# Design review: an antibody Fv against Immunity protein 53

The target is Immunity protein 53 from Hyphomicrobiales, possibly a single domain of it.

Target sequence: MDLRWSINLLEDGAVVTQDGEYLGTWGIDESDAIYEFTPDGAADPLLCSGFVKFLCDHIKQWHSQQQSGGA

Starting Fv: VH: QVQLVQSGAEVKKPGASVKLSCKASGFTSTNIVISWVRQAPGQGLEWMGEILISEGMANYAQKFQGRVTITADTSTSTAYMELSSLRSEDTAVYYCARGIIVARGRGVIIASIYLESWGQGTLVTVSS VL: DIQMTQSPSSLSASVGDKVTITCHASQGISSLLAWYQQKPGKAPKPLIYAASSLQSGVPSRFSGGGSGADYTLTISSLQPEDFATYYCQQSSSDSYTFGQGTKVEIK

Here is the predicted structure of the unmutated complex.
Amino acid sequence: MDLRWSINLLEDGAVVTQDGEYLGTWGIDESDAIYEFTPDGAADPLLCSGFVKFLCDHIKQWHSQQQSGGA
Amino acid sequence: QVQLVQSGAEVKKPGASVKLSCKASGFTSTNIVISWVRQAPGQGLEWMGEILISEGMANYAQKFQGRVTITADTSTSTAYMELSSLRSEDTAVYYCARGIIVARGRGVIIASIYLESWGQGTLVTVSS
Amino acid sequence: DIQMTQSPSSLSASVGDKVTITCHASQGISSLLAWYQQKPGKAPKPLIYAASSLQSGVPSRFSGGGSGADYTLTISSLQPEDFATYYCQQSSSDSYTFGQGTKVEIK
Repeated sequence: MDLRWSINLLEDGAVVTQDGEYLGTWGIDESDAIYEFTPDGAADPLLCSGFVKFLCDHIKQWHSQQQSGGA
Repeated sequence: QVQLVQSGAEVKKPGASVKLSCKASGFTSTNIVISWVRQAPGQGLEWMGEILISEGMANYAQKFQGRVTITADTSTSTAYMELSSLRSEDTAVYYCARGIIVARGRGVIIASIYLESWGQGTLVTVSS
Repeated sequence: DIQMTQSPSSLSASVGDKVTITCHASQGISSLLAWYQQKPGKAPKPLIYAASSLQSGVPSRFSGGGSGADYTLTISSLQPEDFATYYCQQSSSDSYTFGQGTKVEIK
């Protein structure tokens, strides 16, 4: 498993950091047009994007805010 | 035909800022990825950052973090790049380019980008 | 950042020659590499993406290969319009980097 990005999307639906920290799940929405991220423990998707690459960027920004004490 | 039209040449003094524009036309949506790449005279290409116009999500090369701001106006399909605290070594041609993202799965989603369409370039000259 | 080193930095060749340009990455990049051609005073244009996929409209004399950290661009029979500078670019990390370029000149 090559976890070369800050945020990695696994084919089984897992989202992990470069260090292997599990953050939650990802998938495609009902319209098959939007990729979504659901944080571990959440009931509903929190972040979305039309591109898997930019979904990772949104997740990275969110995760960084969690680390600095942001919500 | 997809086209990227950039703003005109700029002459600036050290310490000033410059804001360049890149208008995308011929696209059917605002799901457009724009990279900014510069080239100093006689030198190679240097990636500065990117933005997804529809989402306003920008990423920056570490070298430019803190000096560059990339923004977008979705209503006009226009990306902007602002570079502050200009120095003479910032003299370059600045290109915008439309990125194509190619993704595939190999246990992990592998996403790459290549710069398919390029604007004409904007010369920025920084001189005292 | 992943550093990209091209070899050679420049070369001289005749029309009809086979030309090979190499690109070495500071770590494996899983074929997440593109090649560009640039002529003086012009914007670069893409030739190859994903290490070996030929961009639409690019002549078949251009080909890409390699894997891991080492990649090649080959021109099987150099034409007069191929005298230009060639750049590789990796997109295997959160930040993209270009090689320093290879200038192909007429002998």

Every structure and outcome described here is a model's prediction, and none has been measured.

## CDR-H3 beside E11

The first variant is H:G107->S in CDR-H3 (H: and L: mark the heavy and light chains, each numbered sequentially; target residues have no prefix). The glycine's backbone hydrogen-bonds to both the backbone and the side chain of E11, in a target loop. With serine, predicted association is disfavored relative to the starting design. Only the backbone-to-backbone bond survives, and H:I109 loses contact with V52. Glycine may permit a loop shape that serine cannot easily adopt.

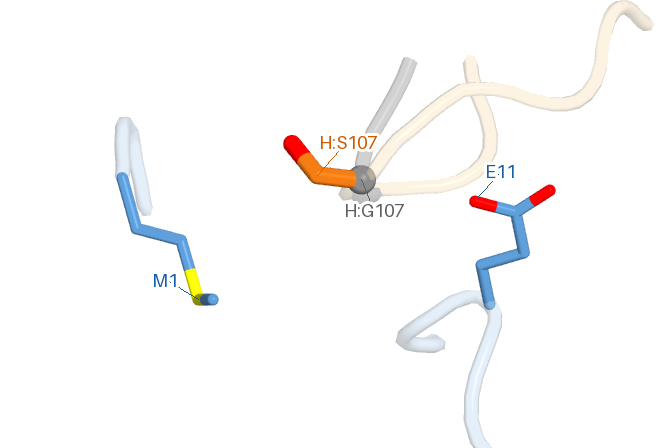
H:G107->S near M1 and E11, with the old side chain gray, the new one orange and target residues blue. Only one of the repeated predictions is pictured each time, with dashes for its possible hydrogen bonds; the discussion ignores those that don't recur across predictions.

H:G107->Y puts an aromatic ring at the same E11-binding position. This variant is predicted to bind more loosely than the starting design. The tyrosine reaches M1, but H:V108 loses M1, H:I109 loses V52, and the bond to the E11 side chain disappears again. The added surface apparently does not make up for the disturbance.

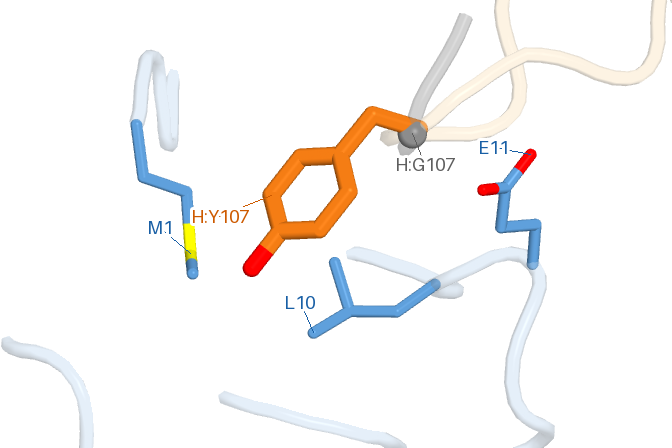
H:G107->Y with M1, L10 and E11.

The next variant combines H:G107->S with L:S93->G, replacing a CDR-L3 serine that only grazes W5. The pair shifts predicted binding unfavorably, so the starting design stands. L:G93 still grazes W5 and H:V108 gains contact with it, while the losses at E11 and V52 recur. H:G107->S alone could account for the result, and the light-chain glycine offers no rescue.

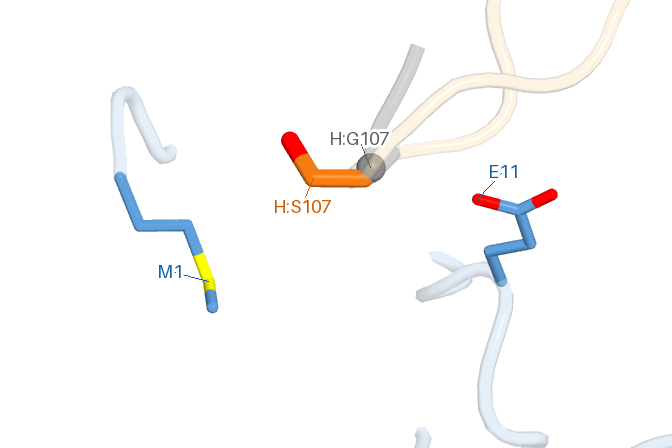
H:G107->S with M1 and E11.

## Around W5 and the CDR-H3 loop

H:I53->L and H:A111->F come together. H:I53, in CDR-H2, has no stable target contact, while H:A111, in CDR-H3, sits at the fringe of W5, V52 and K53. Predicted binding improves, and this becomes the best design so far.

H:L53 stays clear of the target, but H:F111 nestles against W5 and the helix residues V52, K53 and C56. H:N59 gains packing with D57 and L:D94 a hydrogen bond to the S6 backbone, while H:I101 loses F51 and H:I109 loses V52. The ring plausibly fills a hydrophobic hollow that alanine leaves open, though neither mutation is tested alone.

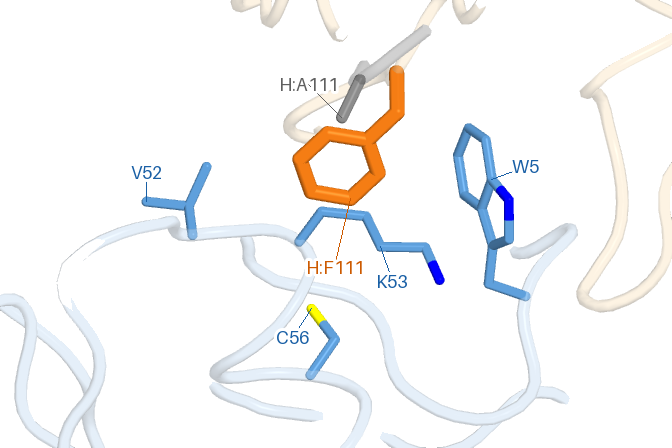
H:A111->F with W5, V52, K53 and C56.

L:S91->L enlarges a CDR-L3 residue that makes only glancing contact with W5. Predicted affinity is far lower than for the best design so far. The complex cannot be placed with confidence, so there are no new contacts to interpret. Leucine may crowd the neighboring loops, but that is conjecture.

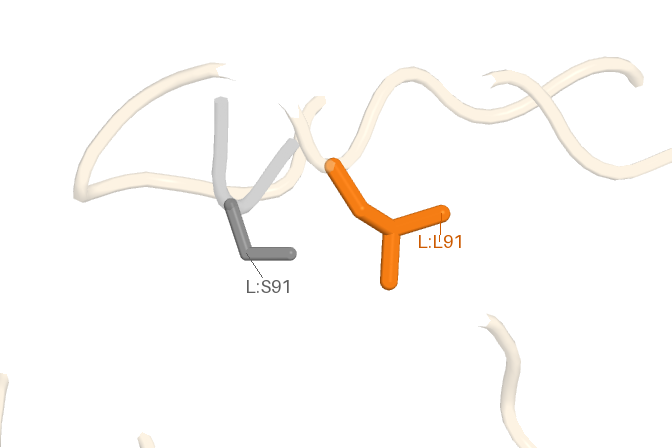
L:S91->L, with no target residue close enough to be drawn.

H:V108->R and H:I110->V alter two hydrophobic CDR-H3 residues, the first lying against M1 and L10 in the starting complex and the second against W5. Modelled association is strongly disfavored. H:R108 keeps L10 and forms a salt bridge and a backbone hydrogen bond with D2, but it lacks the M1 contact and comes near the positive R4. H:V110 still meets W5. Charge repulsion or thinner coverage of W5 could be responsible, and this variant cannot separate them.

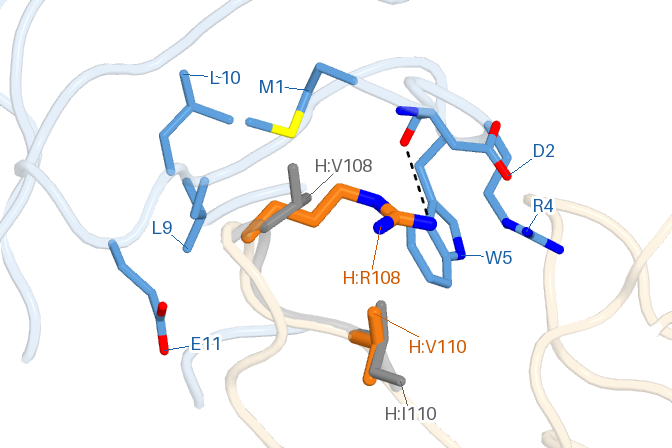
H:V108->R and H:I110->V with M1, D2, R4, W5, L9, L10 and E11.

H:G107->A adds just a methyl group to the glycine that bonds with E11. The variant is predicted to bind more loosely than the best design so far. Like serine and tyrosine, alanine keeps the backbone-to-backbone bond and loses the one to the E11 side chain. Such different residues sharing one defect suggests that the loop depends on having no side chain here.

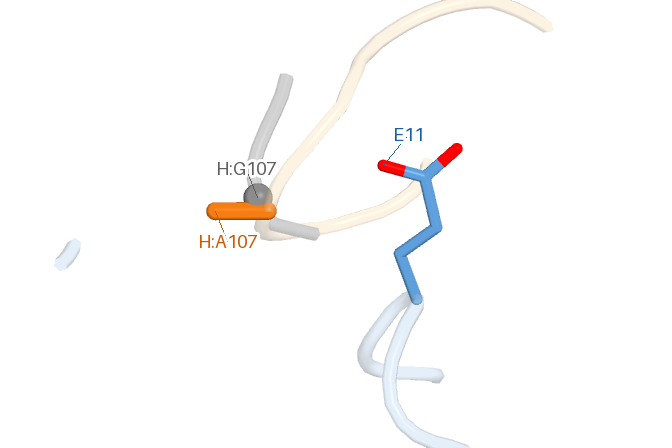
H:G107->A beside E11.

H:R106->L removes the charge from the adjacent residue, which only brushes E11. It leaves predicted binding about where it was and is not carried forward. Leucine is equally peripheral, and H:I113 picks up a contact with K53. The arginine seems to gain little from the nearby glutamate.

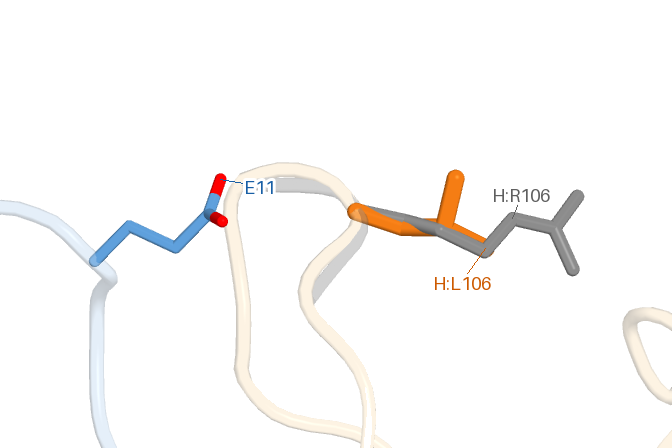
H:R106->L beside E11.

## The helix face and the N-terminal loop

H:M57->G strips a CDR-H2 side chain that lies across F54, D57 and H58 on the target helix. Predicted binding worsens. Glycine retains only a faint contact with F54, so the likely cost is the lost coverage of the helix, perhaps along with a floppier loop.

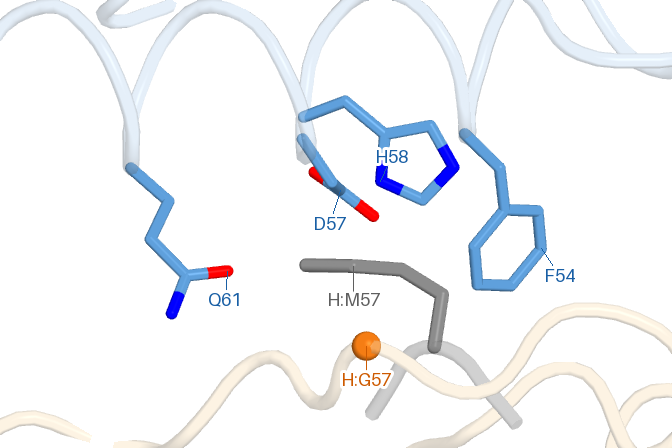
H:M57->G with F54, D57, H58 and Q61.

L:S30->W replaces a CDR-L1 serine that hydrogen-bonds to R4. Predicted affinity is higher, and the mutation joins H:I53->L and H:A111->F in the best design so far. The hydrogen bond is gone, but the indole spreads over D2, R4 and W5, and L:Q27 and L:S93 also close in on R4. A broad aromatic face suits both arginine and tryptophan, and probably offers more than one exposed polar bond.

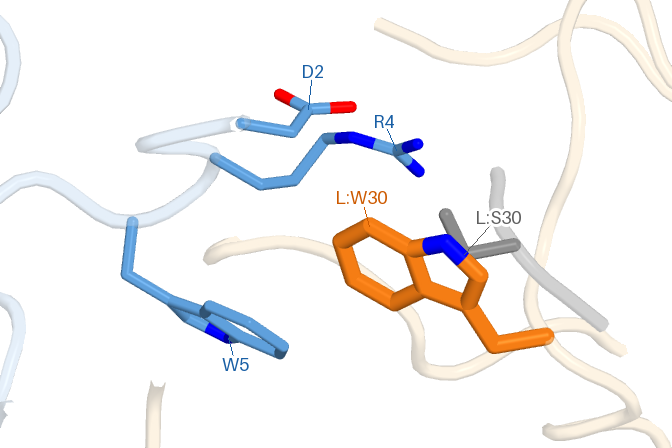
L:S30->W with D2, R4 and W5.

H:I110->E puts a charge in place of the isoleucine resting on W5. Predicted association is disfavored relative to the best design so far. Glutamate still touches W5 but gains no salt bridge. L:S92 gains packing with R4, while L:Q27 and L:S93 lose theirs and L:S93 loses its backbone hydrogen bond to W5. Shielding a carboxylate from water against an indole is probably costly.

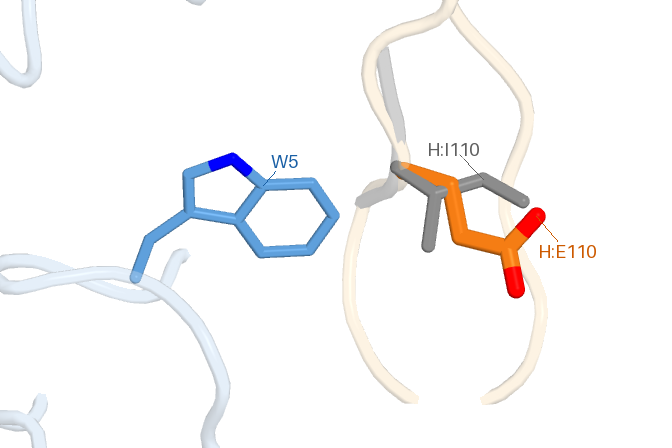
H:I110->E beside W5.

H:I113->V shortens a CDR-H3 residue that has no consistent contact with the target. The variant is predicted to bind more tightly and becomes the best design so far. Valine makes no steady contact either, though H:V33 now meets F51 and L:D94 settles against S6. The effect is presumably indirect, perhaps through loop positioning, and the contacts do not establish a cause.

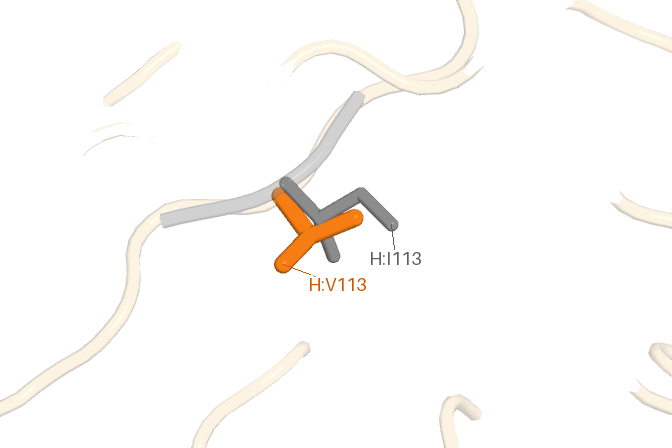
H:I113->V, with no target residue close enough to be drawn.

## CDR-H2 and the surrounding loops

H:E55->R reverses the charge of a CDR-H2 glutamate that hydrogen-bonds to S49, H58 and the G50 backbone. It shifts predicted binding very unfavorably. Arginine merely skims C48 and H58, and those bonds vanish. H:N31 gains F54, but H:V33 loses F51 and H:E50 loses F54. This site appears to need a hydrogen-bond acceptor, a role the arginine side chain cannot fill.

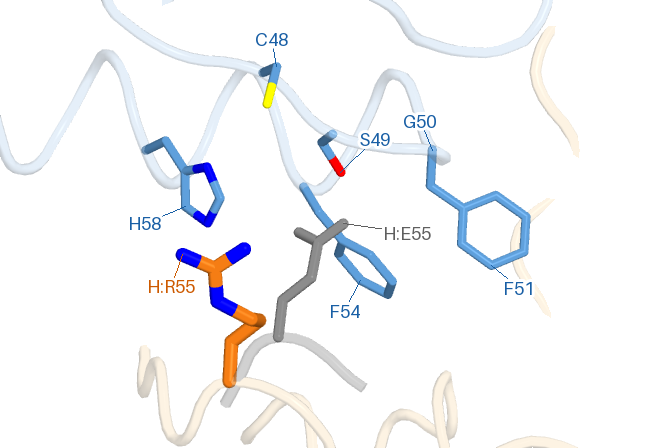
H:E55->R with C48, S49, G50, F51, F54 and H58.

H:G105->T adds a side chain to a CDR-H3 glycine at the edge of E11. Predicted binding worsens. Threonine both touches and hydrogen-bonds to E11, so the contacts do not explain the decline. A beta-branched residue may strain a turn that glycine accommodates.

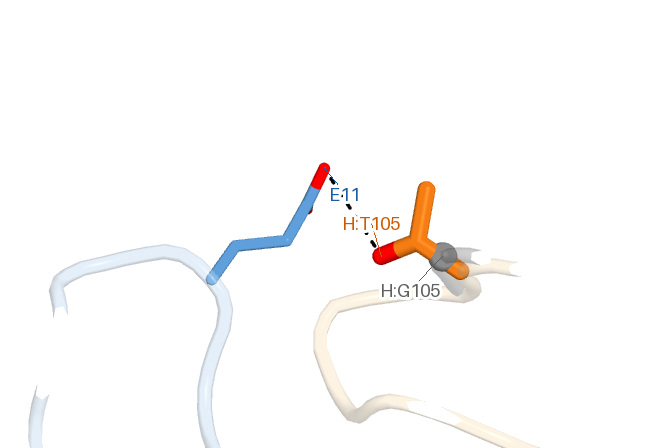
H:G105->T beside E11.

H:E50->R changes a CDR-H2 residue that forms a salt bridge with K53, rests against F54 and lies near the like-charged D57. Predicted affinity is lower than for the best design so far. Arginine keeps F54 and swaps the charge relationships, pairing with D57 while facing K53. H:I101 loses F54, and the framework residue L:I2 loses R4. Pairing with K53 seems the more useful arrangement, although the lost packing may also contribute.

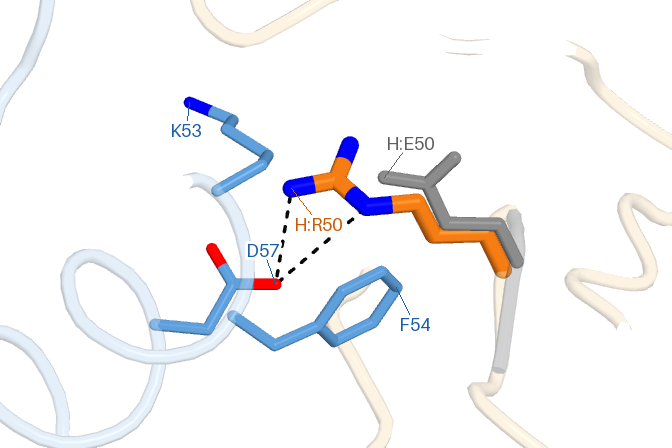
H:E50->R with K53, F54 and D57.

H:L52->F enlarges the CDR-H2 leucine that contacts both F51 and F54. Modelled association is strongly disfavored. The ring meets K53 and F54 and gives up F51. H:N31 loses F51 and H:V33 loses both phenylalanines, while H:E55 gains F54 and H:I101 gains F51. The likely problem is excess bulk rearranging a patch that leucine already fills.

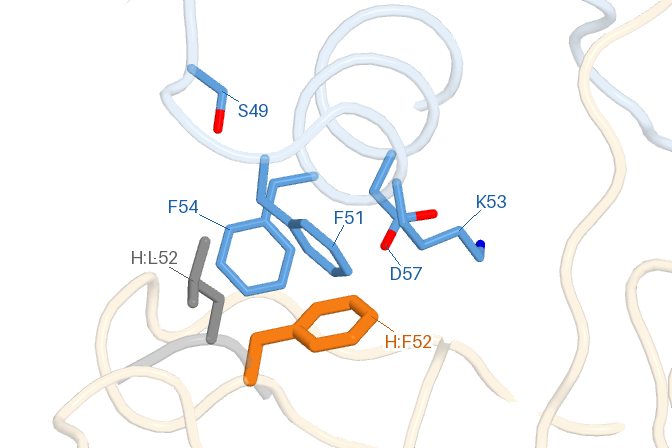
H:L52->F with S49, F51, K53, F54 and D57.

L:L32->T makes a CDR-L1 residue lying against W5 smaller and more polar. The variant is predicted to bind much like the best design so far, which stays unchanged. Threonine has no lasting target contact, so this one seems dispensable, perhaps because L:W30, H:I110 and H:F111 also cover W5.

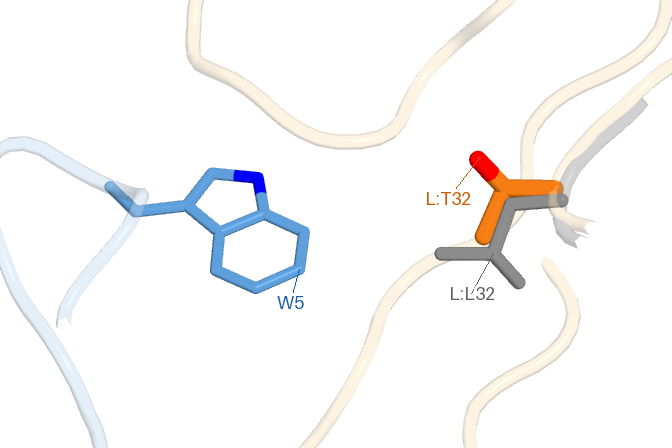
L:L32->T beside W5.

H:M57->L is paired with H:F111->A. The methionine spans F54, D57 and H58, and the phenylalanine contacts W5, V52, K53 and C56. Together the mutations shift predicted binding very unfavorably. Leucine loses F54, and alanine keeps only K53. H:I101 gains F51 as H:V33 loses it, and L:S93 and L:D94 lose contacts with W5. The result is consistent with an important role for H:F111, but the methionine replacement may share the cost.

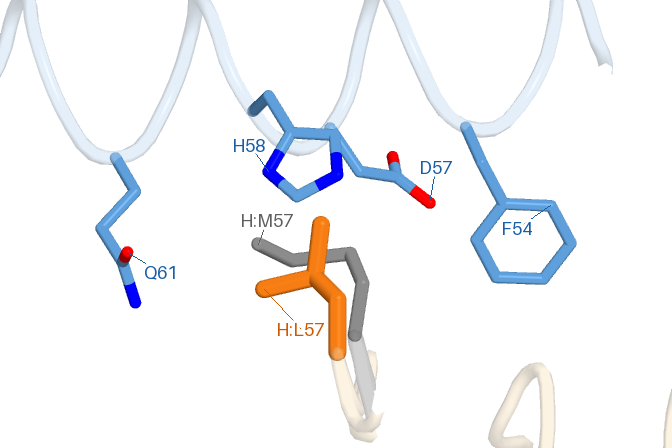
H:M57->L with F54, D57, H58 and Q61.

## The interface as a whole

The best design overall carries H:I53->L, H:A111->F, H:I113->V and L:S30->W. It is predicted to bind far better than the starting Fv, and its interface is modelled with confidence.

Final Fv: VH: QVQLVQSGAEVKKPGASVKLSCKASGFTSTNIVISWVRQAPGQGLEWMGEILLSEGMANYAQKFQGRVTITADTSTSTAYMELSSLRSEDTAVYYCARGIIVARGRGVIIFSVYLESWGQGTLVTVSS VL: DIQMTQSPSSLSASVGDKVTITCHASQGIWSLLAWYQQKPGKAPKPLIYAASSLQSGVPSRFSGGGSGADYTLTISSLQPEDFATYYCQQSSSDSYTFGQGTKVEIK

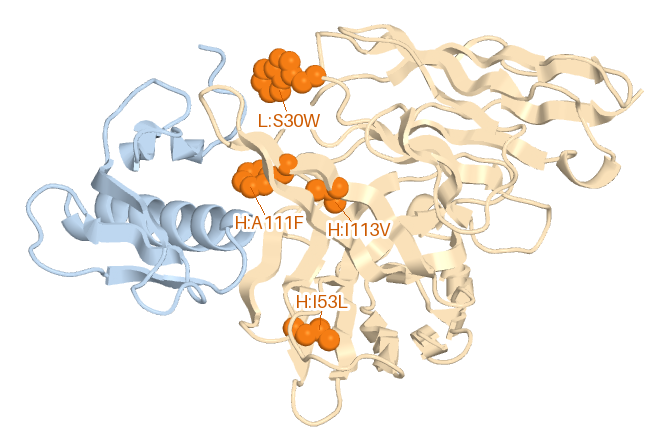
The whole final complex, with the target pale blue, the binder pale orange and the side chains that differ from the start as orange spheres.

The predictions favor aromatic side chains where there is open surface to cover: tryptophan at L:30 over D2, R4 and W5, and probably phenylalanine at H:111 between W5 and the helix. Around F51 and F54 they favor the existing fit of leucine at H:52 and a long, flexible methionine at H:57. W5 also appears to prefer a nonpolar neighbor at H:110. Away from direct contact, valine is favored over isoleucine at H:113.

The favored polar anchors are glutamate at H:55, bonding to S49, G50 and H58, and glutamate at H:50, paired with K53. Near E11, glycine is preferred at both H:105 and H:107. The backbone pairing of H:I109 with L9 and the salt bridge from L:D94 to K60 appear in both the starting and final models, though neither residue is mutated. H:106 and L:32 each tolerate the one substitution tried.

The predictions argue against reversing either glutamate's charge, placing an acid at H:110, adding bulk at H:52 or L:91, and combining arginine at H:108 with valine at H:110. A new hydrogen bond or salt bridge is not enough reason to keep a mutation, since several variants gain one and are still predicted to bind more weakly.